User: The target is a TatD family hydrolase from Actinomycetes.

Target sequence: MGETGLDYFRTGPEGMAAQERSFRRHIAIAKEHGKALVIHDREAHDDVLRVLAEEGAPETVVFHCYSGDAAMAKICAERGYYMSFAGNVTFKNAQPLRDALAVAPLDLVLVETDAPFLTPAPYRGRPNAPYLIPLTLRAMAEVKGVPEDTLATAVAANTARVFGY

Starting minibinder: RRRNYTITNYPDNEDGGPNVDRIATATFRDGRVATLYVSKSGIAYIDLRDPDGKPLLPGIPQANFSHLPRKEIIREAREELEEFVYYAQ

This is the structural model for those sequences.
């Protein structure tokens, strides 16, 4: 299952148009084959949401390394899209991302490392690794106001549902 | 802790490519280079390259400051870079 989506970070208009054509094509493929759509979204939140609505989203949509705000998270929740959070949710200035997590329904929340990137605090700036996931989970549980076990169980159930484990 | 990096700040609107301004770089003693970008939407990104120019962090978003005036976004973004490089050194 390959990533698709829109990445406008340092992307000019020609590149944006090409990405949109490819994204629409991948949405069609995911629907045709009943596959989960894993979305890479950088600087393109509004366009990703618009294109998903225009094409009609597949049954399972996952925002990889979610970077939206609370308003976007509410839209994702209304549409049943999964939101995957990485170690950057622990960063000092990531309150908008934590606010998004706070409103995201627990049954739509996933966690990821995005290793070697996005190392959680207090190891920010160092190479990331899977053994650092507990730090991210602890921070997320605090934001959700639930025990770590509860969050871990929910995330495991969500992961199994999305990816068929 | 001794500093193993030097930060160079750029003019407010130094062109960093489409949709972004290049705000500052940090050059580490070991030859790594961190570049701070701020997108037109107000998101701060850090790109980290090894001495050979290979990406260690390929323009990774650090914080969303889109709710702030541009001058404050630049100030906050520079603080993000300083925090990042302090721990990465």

Everything said here about structure and binding comes from computational prediction, not measurement. What do the binder mutations L57M, G59A and F65L do?

Expert: They are predicted to stabilize the complex and become the running best. The starting design has no reliable pose, but now, from binder loops, M57 rests on target F117, L65 on N93 and A59 on F9, with A59's backbone hydrogen bonding to R42. These hydrophobic side chains plausibly provide footholds, though none can be credited alone.

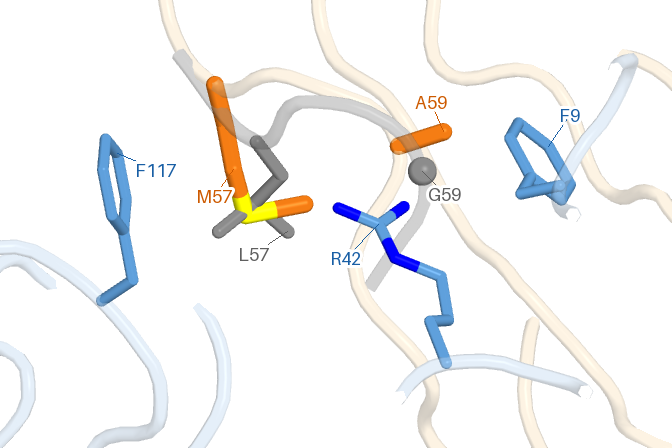
Binder G59A and L57M, old side chains gray and new ones orange, with target F9, R42 and F117 in blue. Throughout, dashed lines are the polar contacts of just the one model drawn; the discussion ignores those that don't recur across predictions.

User: What about G17Y and P18Y?

Expert: Predicted affinity is about unchanged, so neither is kept. In this binder loop, Y17 lies against target R10, which glycine only grazed, while position 18 moves from R10 to T11 and G12. Binder G16 loses its backbone hydrogen bond to R10, so gains and losses may cancel.

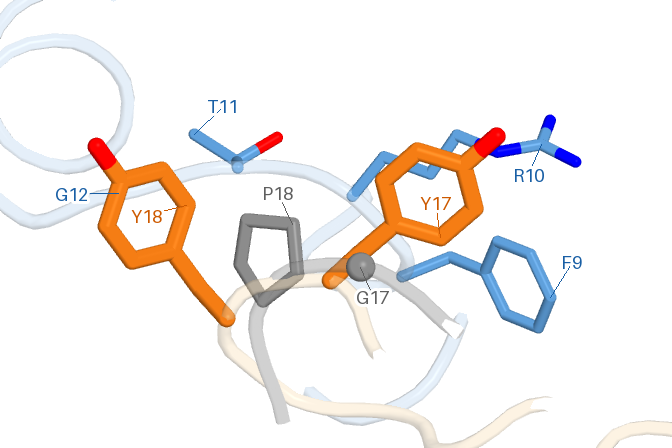
P18Y and G17Y with target F9, R10, T11 and G12.

User: And I43T with F84M?

Expert: The complex is predicted to be about as stable, and the running best stands. Binder strand position 43 only brushes target E43 either way, and helix residue M84 meets target G125 as phenylalanine did.

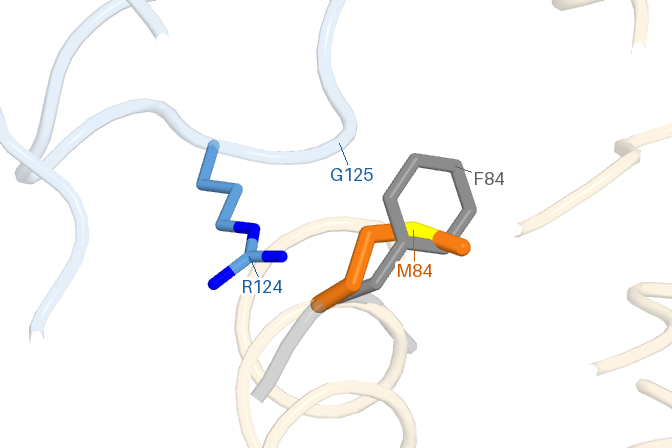
F84M with target R124 and G125.

User: How do Y45Q, L56F and E80N fare?

Expert: They are expected to reduce affinity sharply, leaving no dependable pose, and are dropped. Binder Y45, on a strand, lay against target F9, R42 and E43 and hydrogen bonded to E43. Helix residue E80 hydrogen bonded to target N93 and formed a salt bridge with R124, while L56 only skimmed F117. Losing the ring or the charge could explain the result.

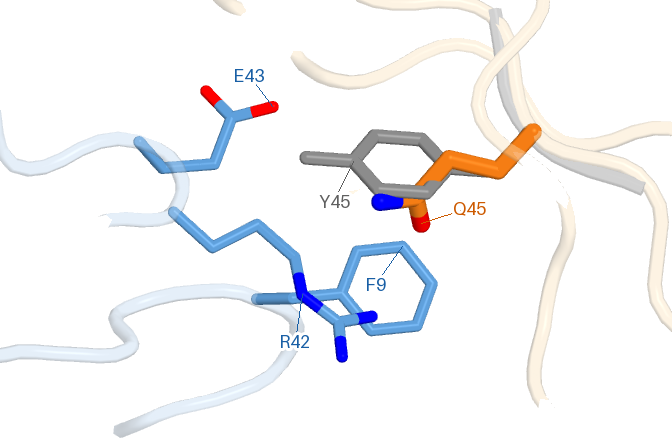
Y45Q laid onto the earlier pose, with target F9, R42 and E43.

User: What does L56I do alone?

Expert: It is predicted to stabilize the complex and is carried forward. Either side chain only skims target F117, so direct contact does not explain it. Elsewhere, binder E76 gains a salt bridge with target K92, and A59 loses its bond to R42. Isoleucine's branching may reshape the loop.

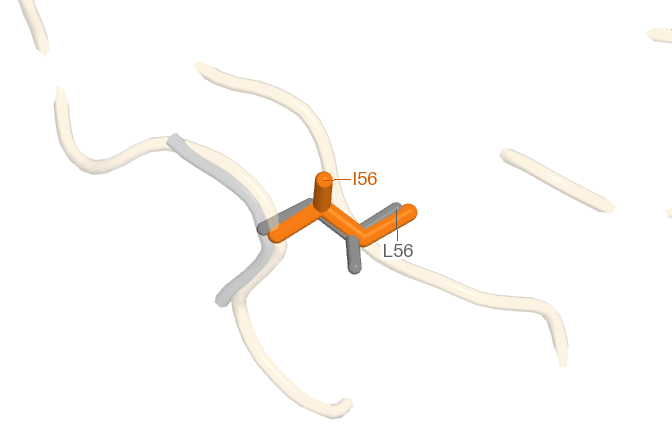
L56I, with no target residue close enough to draw.

User: What happens with P61W and K71R?

Expert: A large destabilization is predicted, with no trustworthy pose, so both are discarded. Binder P61 sat on a strand against target R42, and helix residue K71 had no lasting contact. Swapping compact proline for bulky tryptophan could disturb the strand in this setting, but the mutations are not separated.

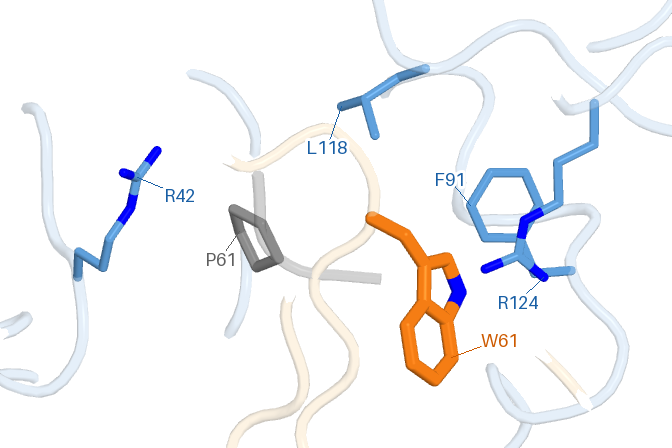
P61W laid onto the earlier pose, with target R42, F91, L118 and R124.

User: And G16D, Y45F and Q62F?

Expert: This variant is expected to reduce affinity greatly and is set aside, its pose now uncertain. Binder G16 bonded through its backbone to target R10, Y45 to E43 and Q62 to R124. Phenylalanine cannot make those side-chain hydrogen bonds, and aspartate restricts the backbone more than glycine, so any of these could contribute.

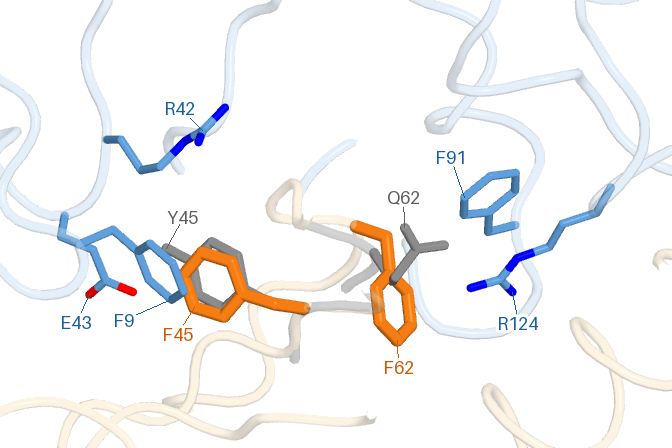
Y45F and Q62F laid onto the earlier pose, with target F9, R42, E43, F91 and R124.

User: What about I60E, P61W and Q62H?

Expert: Together they are expected to enhance affinity, giving a new running best. Binder position 61 leaves target R42, its tryptophan settling against N88, A94 and L97. H62 retains the hydrogen bond to R124 and adds contact with F91. E60 still lies on F117 and L118, though near the like charge of target D114. Tryptophan's large hydrophobic face seems useful here, but its earlier showing suggests that the accompanying mutations matter.

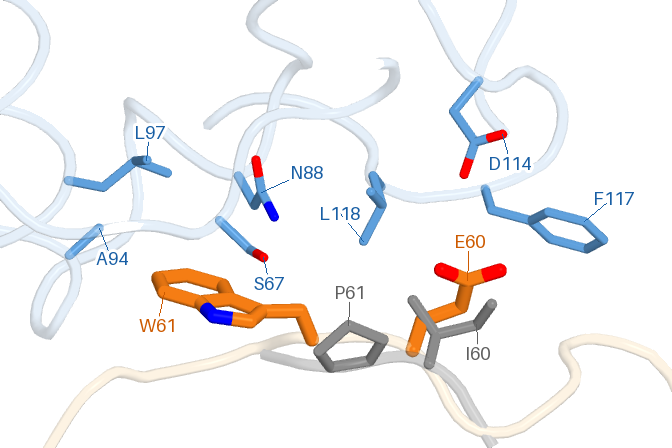
P61W and I60E with target S67, N88, A94, L97, D114, F117 and L118.

User: How about D15P, P18T and A88T?

Expert: The trio is predicted to stabilize the complex and is kept. Binder position 15 remains without steady contact, T18 keeps target T11 and G12 but releases R10, and helix position 88 eases away from G125. The gain may be indirect: binder E60 now hydrogen bonds to target L118's backbone and is no longer close to D114, while binder E83 pairs with target K92.

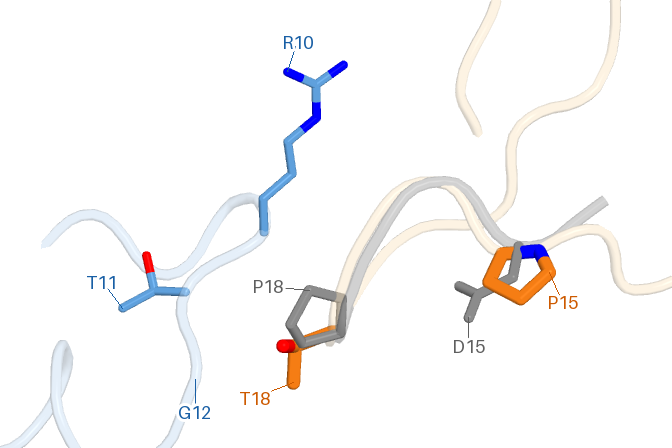
P18T and D15P with target R10, T11 and G12.

User: What if T18P, I56L and M57L restore the starting residues?

Expert: Expected affinity is greatly reduced, so the running best stays. Binder P18 regains target R10, and positions 56 and 57 meet F117 much as before. Binder N19 loses its hydrogen bond to target Y8's backbone, and S39 its contact with E43. These shifts hardly explain so large a drop, though it agrees with the earlier preference for I56.

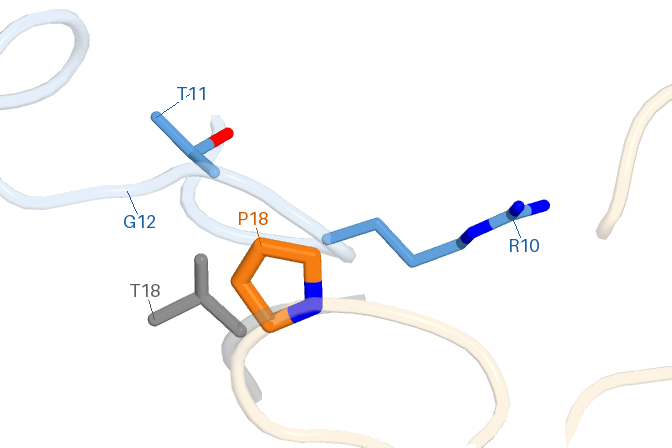
T18P with target R10, T11 and G12.

User: And N19M, P58R and E80Q?

Expert: They are predicted to destabilize the complex severely, with no reliable pose, and are not kept. Binder loop residue N19 hydrogen bonded to the backbone of target Y8 and T11, P58 rested on F117, and E80 engaged N93 and R124. Methionine lacks the amide, arginine lacks the rigid ring and glutamine lacks the charge, so each is a possible cause.

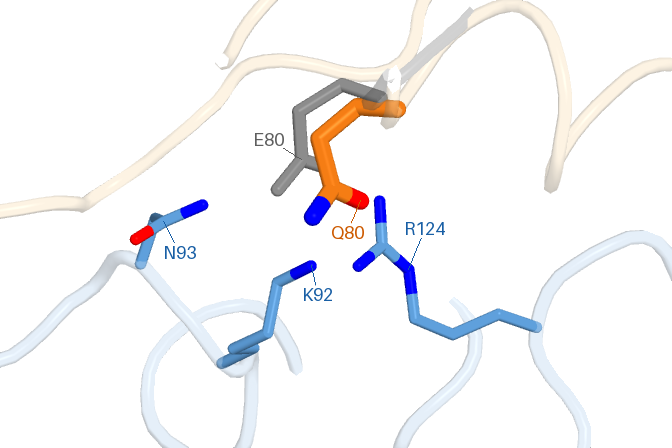
E80Q laid onto the earlier pose, with target K92, N93 and R124.

User: What do R3K and Y86R do?

Expert: They are expected to enhance affinity and join the running best. Neither binder position, in a loop and the helix respectively, steadily touches the target before or after, so the cause is unclear. Binder T18 gains a hydrogen bond to target T11's backbone, and Y87 meets R124. Meanwhile, the bonds from G16 to R10 and N19 to T11 disappear, as does E80's salt bridge.

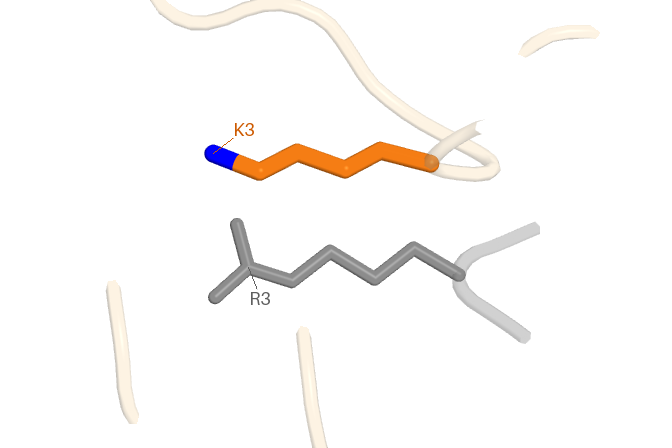
R3K, with no target residue close enough to draw.

User: How do N19Y and H62E fare?

Expert: The complex is predicted to be strongly destabilized, without a credible pose, so both are dropped. Binder N19 bonded to target Y8's backbone, and H62 to R124. Tyrosine may be too bulky to replace the amide, and glutamate's possible attraction to R124 does not rescue the variant.

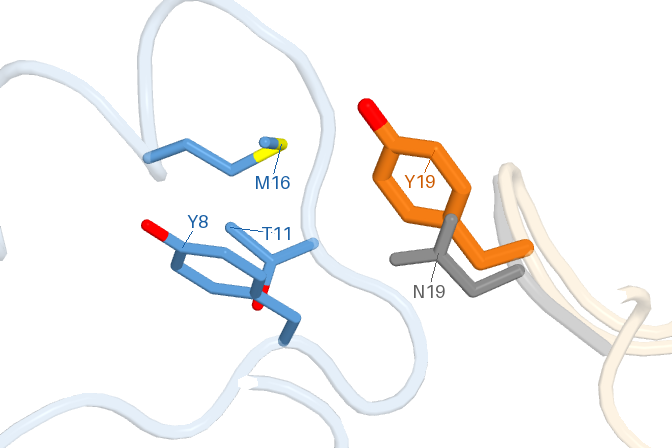
N19Y with target Y8, T11 and M16.

User: What about N19Y with Y45Q and E76D?

Expert: Expected affinity falls steeply, no pose is dependable, and the running best holds. Binder E76 only grazed target N93, so losing N19's bond to Y8 or Y45's hold on F9, R42 and E43 is the likelier cause.

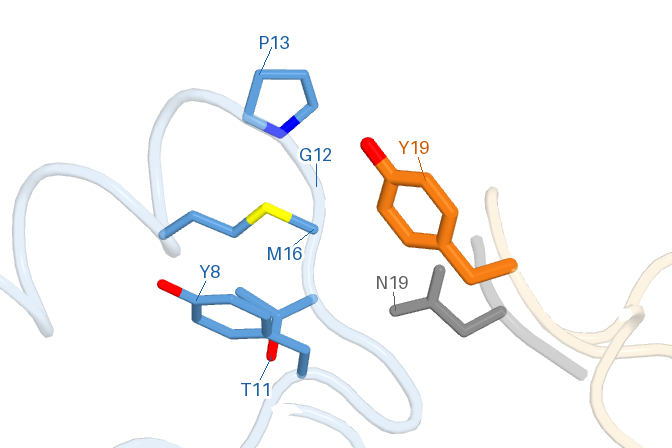
N19Y with target Y8, T11, G12, P13 and M16.

User: And D21N with A44V?

Expert: This pair is predicted to stabilize the complex and is kept. Neither binder strand position makes steady target contact before or after, but G16 recovers its backbone hydrogen bond to target R10. Valine suits strands and may firm up the fold.

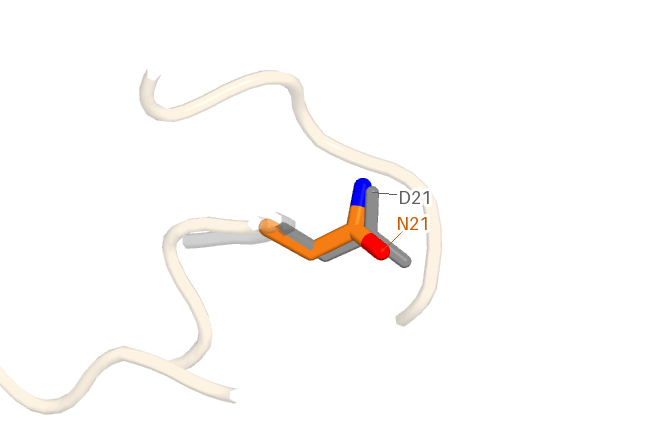
D21N, with no target residue close enough to draw.

User: Which design is best overall, and what does this target want?

Expert: That last variant is best, with a confidently modelled interface and far better predicted binding than the start.

Final sequence: RRKNYTITNYPDNEPGGTNVNRIATATFRDGRVATLYVSKSGIVYIDLRDPDGKPIMPAEWHANLSHLPRKEIIREAREELEEFVRYTQ

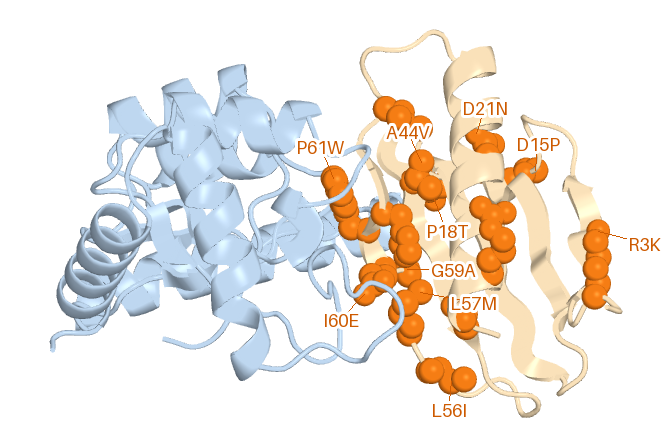
The final complex, target pale blue and binder pale orange, with side chains that differ from the start as orange spheres.

The predictions favor nonpolar contact with the target's aromatic residues: binder V20, Y37, Y45 and A59 on F9, M57 and P58 on F117, and a large ring, W61, against N88, F91 and A94, in the company of E60 and H62. Isoleucine is preferred to leucine at binder position 56.

They also favor polar partners around those patches. Binder G16, T18 and N19 hydrogen bond to target R10, T11 and Y8, while S39, S41 and Y45 bond to E43. Binder E60 reaches target L118's backbone, N64 and E80 bond to N93, acidic E83 pairs with K92, and H62 and Y87 bond to R124.

The changes to avoid are replacing binder N19, Y45 or E80, or putting phenylalanine or glutamate at 62. Every such variant is predicted to fare far worse, although each also carries other mutations.